# Nanobody design against a Bacteroidales lipoyl-binding domain-containing protein

The target was a lipoyl-binding domain-containing protein from Bacteroidales.

Target sequence: MIHPKLDDKNVTAFIPGTIIDVKVKPGQEVKQGDVMVILDAMKMYNRLIAPSSGKVKEVNVKPGDRVSKGFLIVSIE

Starting nanobody, numbered sequentially rather than by an antibody scheme: QLQLVESGGGLVQAGGSLRLSCTASGSSYLYGWFRQGPGKEREFVAVILSSGGGTYYVDSVKGRFTISRDNAKNTLYLQMNSLKSEDTAVYYCAAGNHYYVDNFEYWGKGTRVTVSS

Backbone model:
Amino acid sequence: MIHPKLDDKNVTAFIPGTIIDVKVKPGQEVKQGDVMVILDAMKMYNRLIAPSSGKVKEVNVKPGDRVSKGFLIVSIE
Amino acid sequence: QLQLVESGGGLVQAGGSLRLSCTASGSSYLYGWFRQGPGKEREFVAVILSSGGGTYYVDSVKGRFTISRDNAKNTLYLQMNSLKSEDTAVYYCAAGNHYYVDNFEYWGKGTRVTVSS
């Protein structure tokens, strides 16, 4: 079974929700698996991890923001 | 439809080791282990990215448990060392096509681990 390739640089919201915490800043180095953002969706906290190692380019959210599916949360270069 | 089948559960004494396996019928982007102890809510244990580079663990298992994957066999592993009675649970394999460690699309039926004192 082959899945469509996920973007490991432009990390978008998988489900709609409210941003609870943002643990990264532009210019920050991250490693694969680092928790970057906590999102409240479906009445539970969801931890969004870095899909790749690199330097954070953009952080497009702040705590309290509501995001819809597909919204670009964080980009990594 | 991705199917996940866990194996390797059993009875083990505190301080012992056990390796769980999970065979997947296809590939996914994120794989994880969860567990549900008696009378408790299911909790996150560990995740690994399909690329094999990135892992993330719940604090209570760091240094004791190691998640790994054999891509050629589509098999996910959880090596559990220094087991404690609090690790007694049904362990579930999970897979998803996203990078959220708390929400998975596909689940196995679980394998039981009992840690005796």
């Amino acid at each position: 079974m082959i899945h469509p390739k996920l973007d490991d640089k432009n990390v978008t919201a998988f489900i709609p929700g409210t941003i609870i915490d943002v643990k990264v800043k532009p210019g920050q180095e991250v490693k694969q698996g680092d928790v970057m953002v906590i999102l409240d969706a479906m009445k539970m906290y969801n931890r969004l991890i870095a899909p790749s190692s690199g330097k954070v380019k953009e952080v497009n959210v702040k705590p309290g923001d509501r995001v819809s599916k597909g919204f670009l949360i964080v980009s990594i270069e | 439809q991705l199917q996940l089948v866990e194996s390797g559960g059993g009875l083990v004494q505190a301080g012992g080791s056990l390796r769980l396996s999970c065979t997947a019928s296809g590939s996914s982007y994120l794989y994880g282990w969860f567990r549900q102890g008696p009378g408790k809510e299911r909790e996150f244990v560990a995740v690994i990215l399909s690329s094999g580079g990135g892992t993330y663990y719940v604090d209570s298992v760091k240094g004791r448990f190691t998640i790994s994957r054999d891509n050629a066999k589509n098999t996910l592993y959880l090596q559990m060392n220094s087991l404690k009675s609090e690790d007694t649970a049904v362990y579930y394999c999970a897979a998803g096509n996203h990078y959220y460690v708390d929400n998975f699309e596909y689940w196995g039926k679980g394998t039981r681990v009992t840690v005796s004192s």

All structures and changes in binding described here were predicted by computation, and none was measured.

## The CDR3 core and its neighbours

The first mutant combined S51R, Y100F and N103S, and computed binding went down sharply. In the starting nanobody, S51 in CDR2 had hydrogen-bonded to target Q32. Y100 in CDR3 had nestled among target F14, I15, L39, N46 and L48 and hydrogen-bonded to the F14 backbone, while binder N103 only grazed the surface. The mutant could not be placed reliably, so its contacts were unknown. The starting design remained the parent sequence.

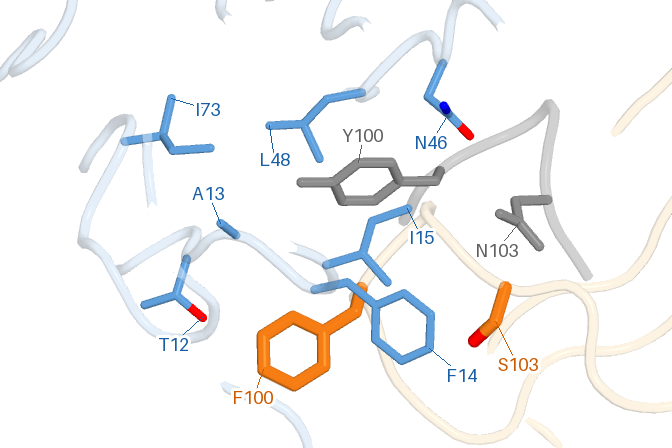
Y100F and N103S are overlaid on the parent pose near target F14, I15 and N46, with old side chains gray, new ones orange and target residues blue. The close-ups each come from a single predicted structure, whose polar contacts are dashed; only those that persist from model to model count as bonds in the text.

S28A with S51R and Y100F was predicted to impair binding severely. Binder S28 had merely brushed target H3, and no dependable complex emerged. Both mutants shared S51R and Y100F, which suggested a cost in that pair without separating their effects.

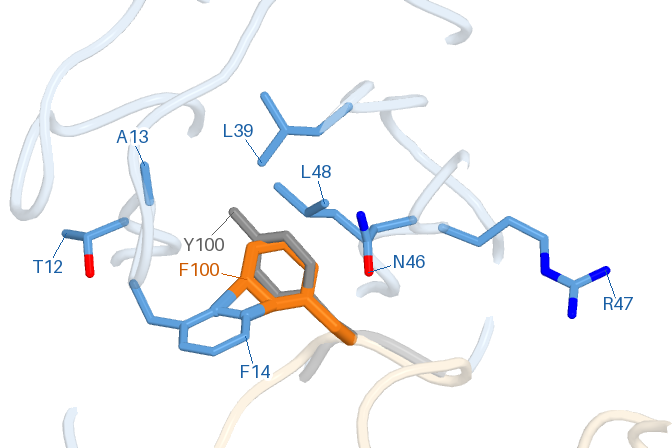
Y100F is shown among target F14, L39, N46 and L48.

With S28Y, Y29W and Y99R, the modelled interaction got much weaker. Binder Y29 had lain along target H3 to L6, hydrogen-bonding to the backbone there, and Y99 had rested against target L6 and P51. Larger CDR1 rings may have crowded that segment, or arginine may have suited the nonpolar patch poorly, but the pose was too uncertain to tell.

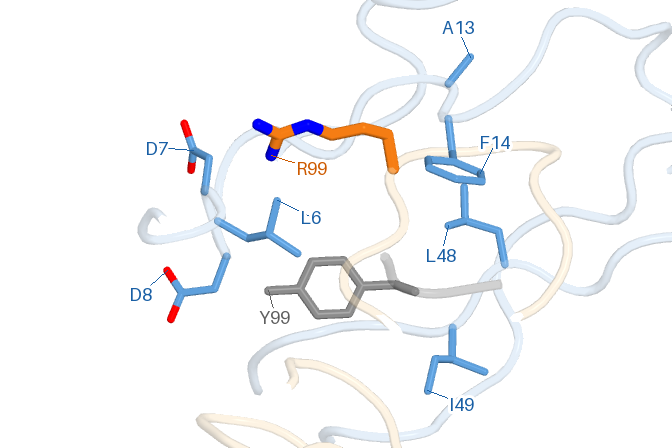
Y99R is overlaid on the parent pose near target L6, L48 and I49.

V47I and D102K sent computed binding far down. Binder V47 had scarcely reached target I49, whereas D102 had formed a salt bridge with target R47 and a hydrogen bond to its backbone. No convincing pose was found, but repulsion between lysine and arginine was the likelier explanation.

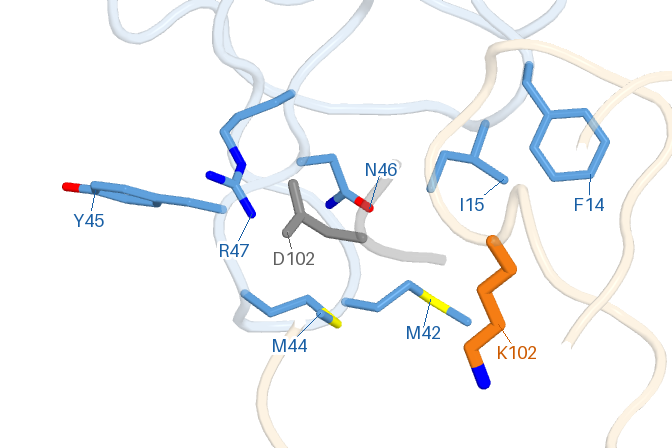
D102K is overlaid on the parent pose beside target N46 and R47.

## CDR2 and CDR1 at the flanks

L49V together with S51R was predicted to improve binding. Binder L49 had touched target Q32, I49 and P51, and the smaller valine kept only Q32. R51 replaced the serine's hydrogen bond to target Q32 with one from its own backbone and reached target D8 to form a salt bridge. The backbones of binder G53 and G54 also gained hydrogen bonds to target Q32, although Y56 lost its bond to target R47. The pair plausibly let CDR2 settle more closely around the glutamine. Both mutations entered the parent sequence.

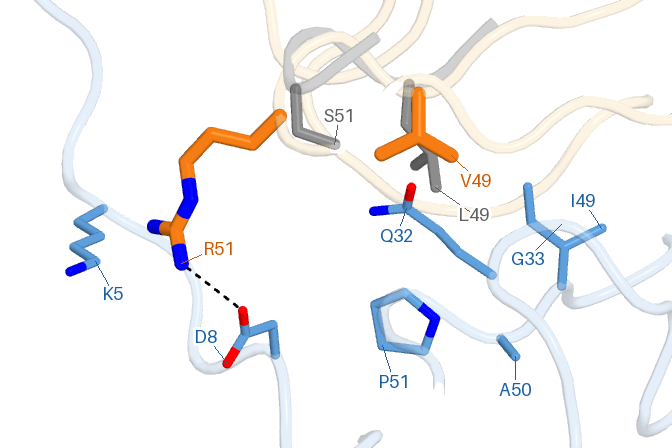
L49V and S51R are shown with target D8, Q32, I49 and P51.

The next mutant carried Y29L, G54D and T55N, and its modelled interaction was much weaker, with no settled pose. Leucine could not supply Y29's hydrogen bond to the backbone of target K5. Binder G54 had bonded to target Q32, with T55 lightly touching the same loop, so replacing the flexible glycine may also have distorted the CDR2 turn.

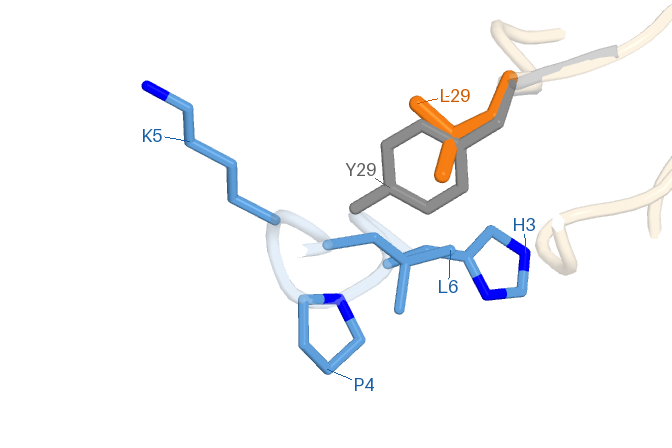
Y29L is overlaid on the parent pose beside target H3, P4, K5 and L6.

## CDR3 along the target strand

Computed binding dropped steeply with N97R, Y99H and Y100L. Binder N97 had been peripheral, but Y99 had covered target L6 and P51, and Y100 had filled the hollow lined by target F14, L39, N46 and L48. Smaller side chains probably fitted these surfaces less well, though there was no trustworthy structure to show it.

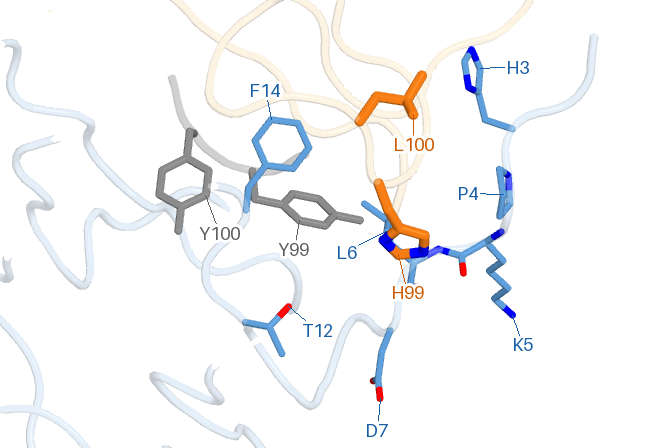
Y100L and Y99H are overlaid on the parent pose near target L6, T12 and F14.

Y29F, V101L and N103F left computed binding essentially unchanged. F29 gave up the hydrogen bond to target K5 and lay against target L6 and P51. L101 preserved the valine's main-chain hydrogen bond with target R47 and its packing against target R47 and I49, while F103 leaned on target F14 and M42. Binder Y99 and Y100 also picked up contacts. Gains and losses may have cancelled, and the mutations were not carried forward.

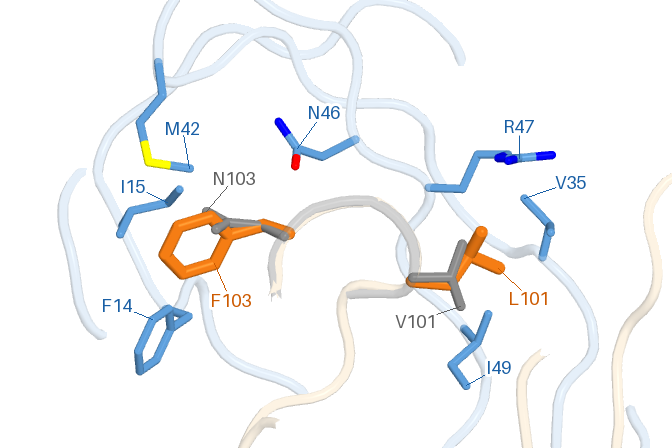
V101L and N103F are shown with target F14, M42, R47 and I49.

R51L, N97H and Y100R were predicted to impair binding greatly, and the nanobody had no well-defined position. Leucine could not keep R51's salt bridge with target D8, and arginine at binder position 100 would have brought a charge into a largely hydrophobic hollow. Either could have accounted for the loss.

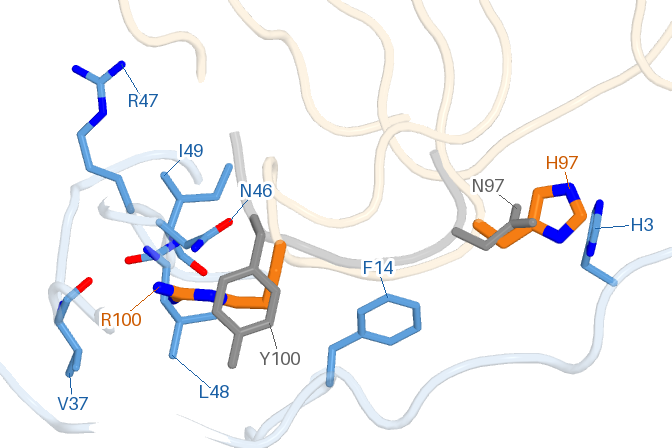
Y100R and N97H are overlaid on the parent pose near target H3, F14, N46 and L48.

For Y99R, N103V and Y106D, the modelled interaction got far weaker. Binder Y106 had made no lasting contact and N103 only glancing ones, whereas Y99 had packed against target L6 and P51 and paired its backbone with target I49. The new contacts could not be established. Y99R had now appeared in two heavily impaired mutants, consistent with a need for the ring.

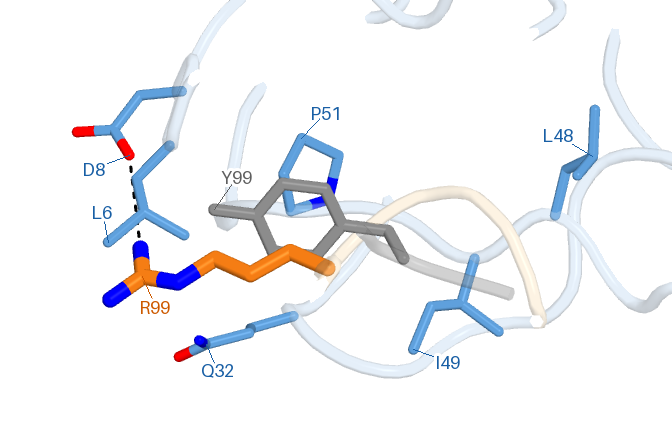
Y99R is shown near target L6, I49 and P51.

Pairing the reversion R51S with D102S drove computed binding far down and left the pose unresolved. These mutations removed the side chains that had formed salt bridges with target D8 and R47. Serine is short and neutral, so it presumably replaced neither attraction.

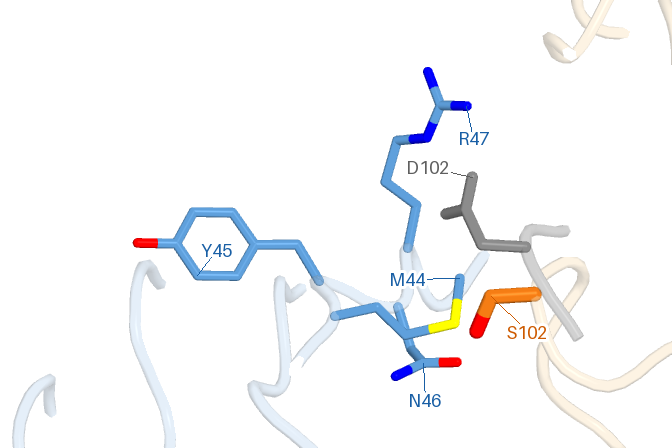
D102S is overlaid on the parent pose beside target Y45, N46 and R47.

A mutant with Y29D, V49I and E105D showed a much weaker modelled interaction and no reliable placement. Binder Y29 had contacted target K5 and L6, V49 had touched target Q32, and E105 had lacked a consistent partner. Exchanging a ring for a short acid was the most drastic change, and it may have been unfavourable near target D7 and D8.

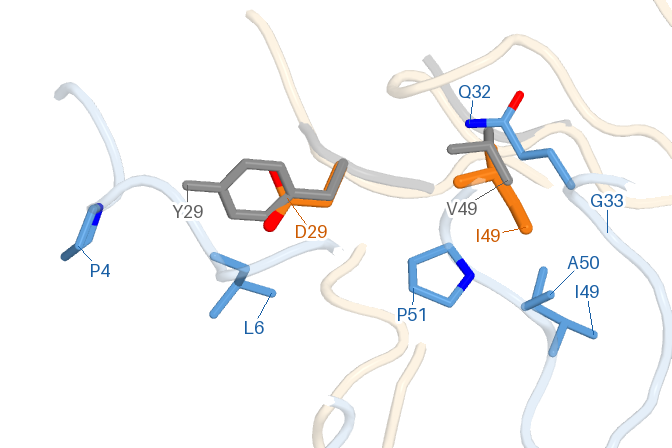
V49I and Y29D are overlaid on the parent pose near target L6, Q32 and P51.

Y99Q and V101W were predicted to impair binding substantially. The backbones of binder Y99 and V101 had hydrogen-bonded to those of target I49 and R47, aligning CDR3 with the target strand. Losing one ring while adding a bulky tryptophan may have upset that pairing, although the mutant's geometry remained uncertain.

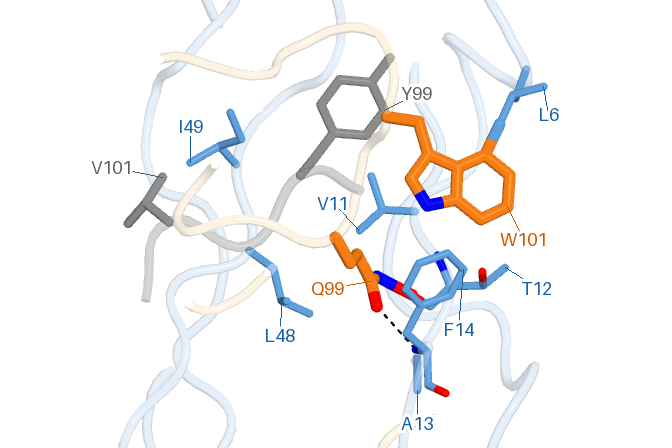
Y99Q and V101W are shown near target L6, F14, L48 and I49.

## The hollow and rim around target F14

With S28A, Y29K and Y100F, computed binding went up. Binder position 28 had no persistent contact before or after. K29 traded the tyrosine's contacts with target K5 and L6 for a salt bridge to target D7. F100 kept its place against target F14, L39, N46 and L48 and added A13, suggesting that the hollow needed the ring more than the hydroxyl. Elsewhere, binder Y56 regained its hydrogen bond to target R47, and Y99 lost touch with target L6.

All three mutations joined the parent sequence. It now contained S28A, S51R and Y100F, the very combination that had fared so poorly on the starting design. The difference lay in L49V and Y29K, one or both of which apparently accommodated that combination.

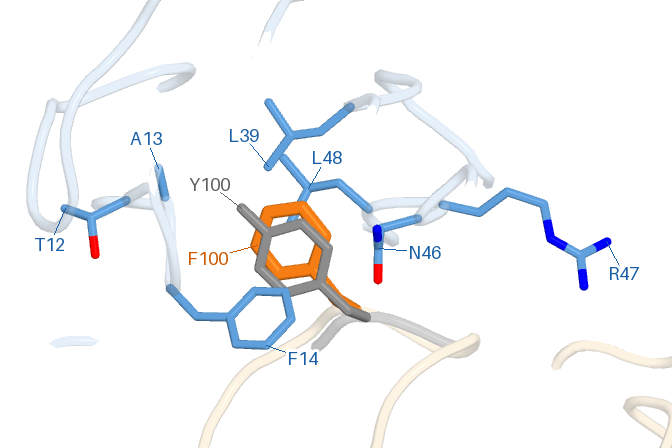
Y100F is shown among target A13, F14, L39, N46 and L48.

Y31M, N103S and E105D made the modelled interaction much weaker, and no credible pose remained. Of the replaced residues, only N103 had held a regular contact, against target F14. The contacts did not readily explain so large a loss.

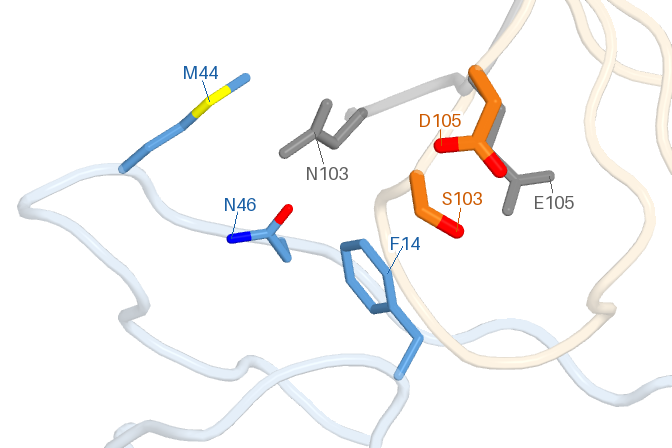
N103S and E105D are overlaid on the parent pose near target F14, M44 and N46.

After F100Y and N103G, computed binding fell a long way. Y100 stayed in the hollow, hydrogen-bonded to the backbone of target F14 and touched target I15 instead of A13. G103 lost the packing against target F14 and only skimmed N46. Binder Y56 also lost its hydrogen bond to target R47, while binder L30 and F44 gained packing. The restored hydroxyl did not make up for whatever was lost. Glycine may have loosened CDR3, but neither mutation was tested alone.

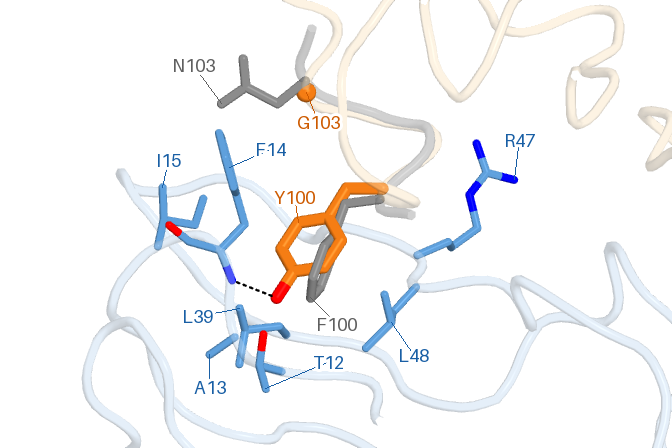
F100Y and N103G are shown with target A13, F14, I15 and L39.

G96M, N103S and F104P were predicted to improve binding greatly. S103 kept the asparagine's packing against target F14 and added a hydrogen bond to target N46. Binder L30 gained packing against target I49, as did Y56 against target R47. Binder positions 96 and 104 made no sustained contact in either form, so any contribution from them was probably indirect, perhaps through proline restricting the shape of CDR3. N103S had also appeared in two much weaker mutants, so any benefit from it seemed to depend on its surroundings. All three mutations were kept.

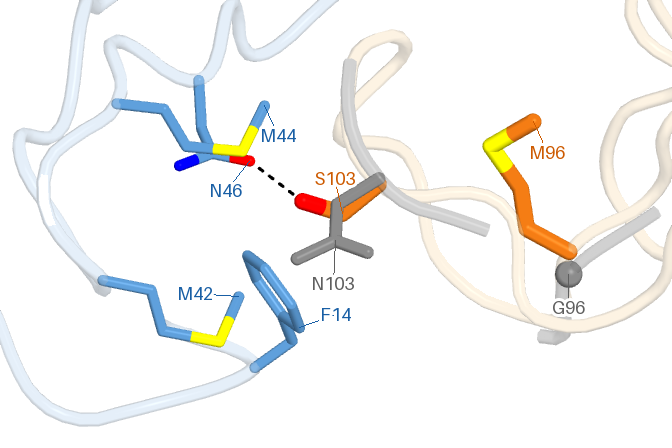
N103S and G96M are shown with target F14, M42, M44 and N46.

## The whole interface

That last mutant was the best design overall, with computed binding far above that of the starting nanobody. It carried S28A, Y29K, L49V, S51R, G96M, Y100F, N103S and F104P.

Final sequence: QLQLVESGGGLVQAGGSLRLSCTASGSAKLYGWFRQGPGKEREFVAVIVSRGGGTYYVDSVKGRFTISRDNAKNTLYLQMNSLKSEDTAVYYCAAMNHYFVDSPEYWGKGTRVTVSS

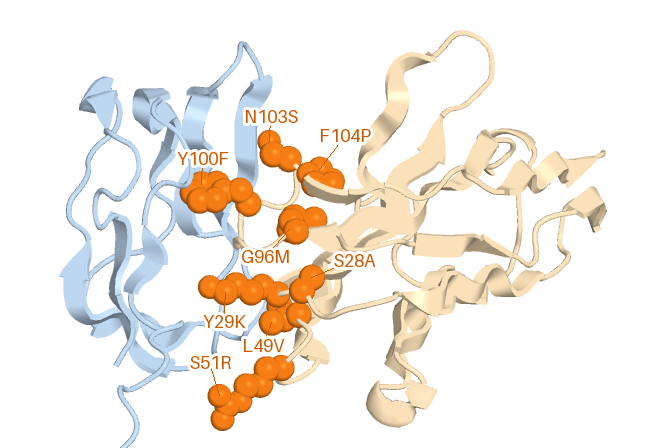
The final complex is shown with the target pale blue, the binder pale orange and side chains that differ from the start as orange spheres.

The predictions favoured a CDR3 whose backbone paired with target I49 and R47 through binder positions 99 and 101. They favoured tyrosine at 99 against target P51, and an aromatic ring at 100, phenylalanine in the best design, in the hollow around target F14, L39 and L48. Binder position 101 suited a modest aliphatic side chain, 102 an aspartate facing target R47, and 103 a side chain able to touch target F14. Serine there also bonded to target N46 when accompanied by binder M96 and P104.

At the flanks, the favoured CDR2 combined V49 and R51 with glycines at 53 and 54, presenting its backbone to target Q32. Binder L30, Y56 and H98 supplied further packing. Binder position 29 accepted tyrosine, phenylalanine or lysine in suitable company, and the salt bridges to target D7 and D8 were not among the final design's main contacts.

The predictions argued against arginine or smaller side chains at binder positions 99 and 100, tryptophan at 101, loss of the acid at 102, glycine at 103 and aspartate at 29 or 54. Every mutant carried several mutations, so these preferences were inferred from combinations, and some mutations found in much weaker mutants later formed part of the best design.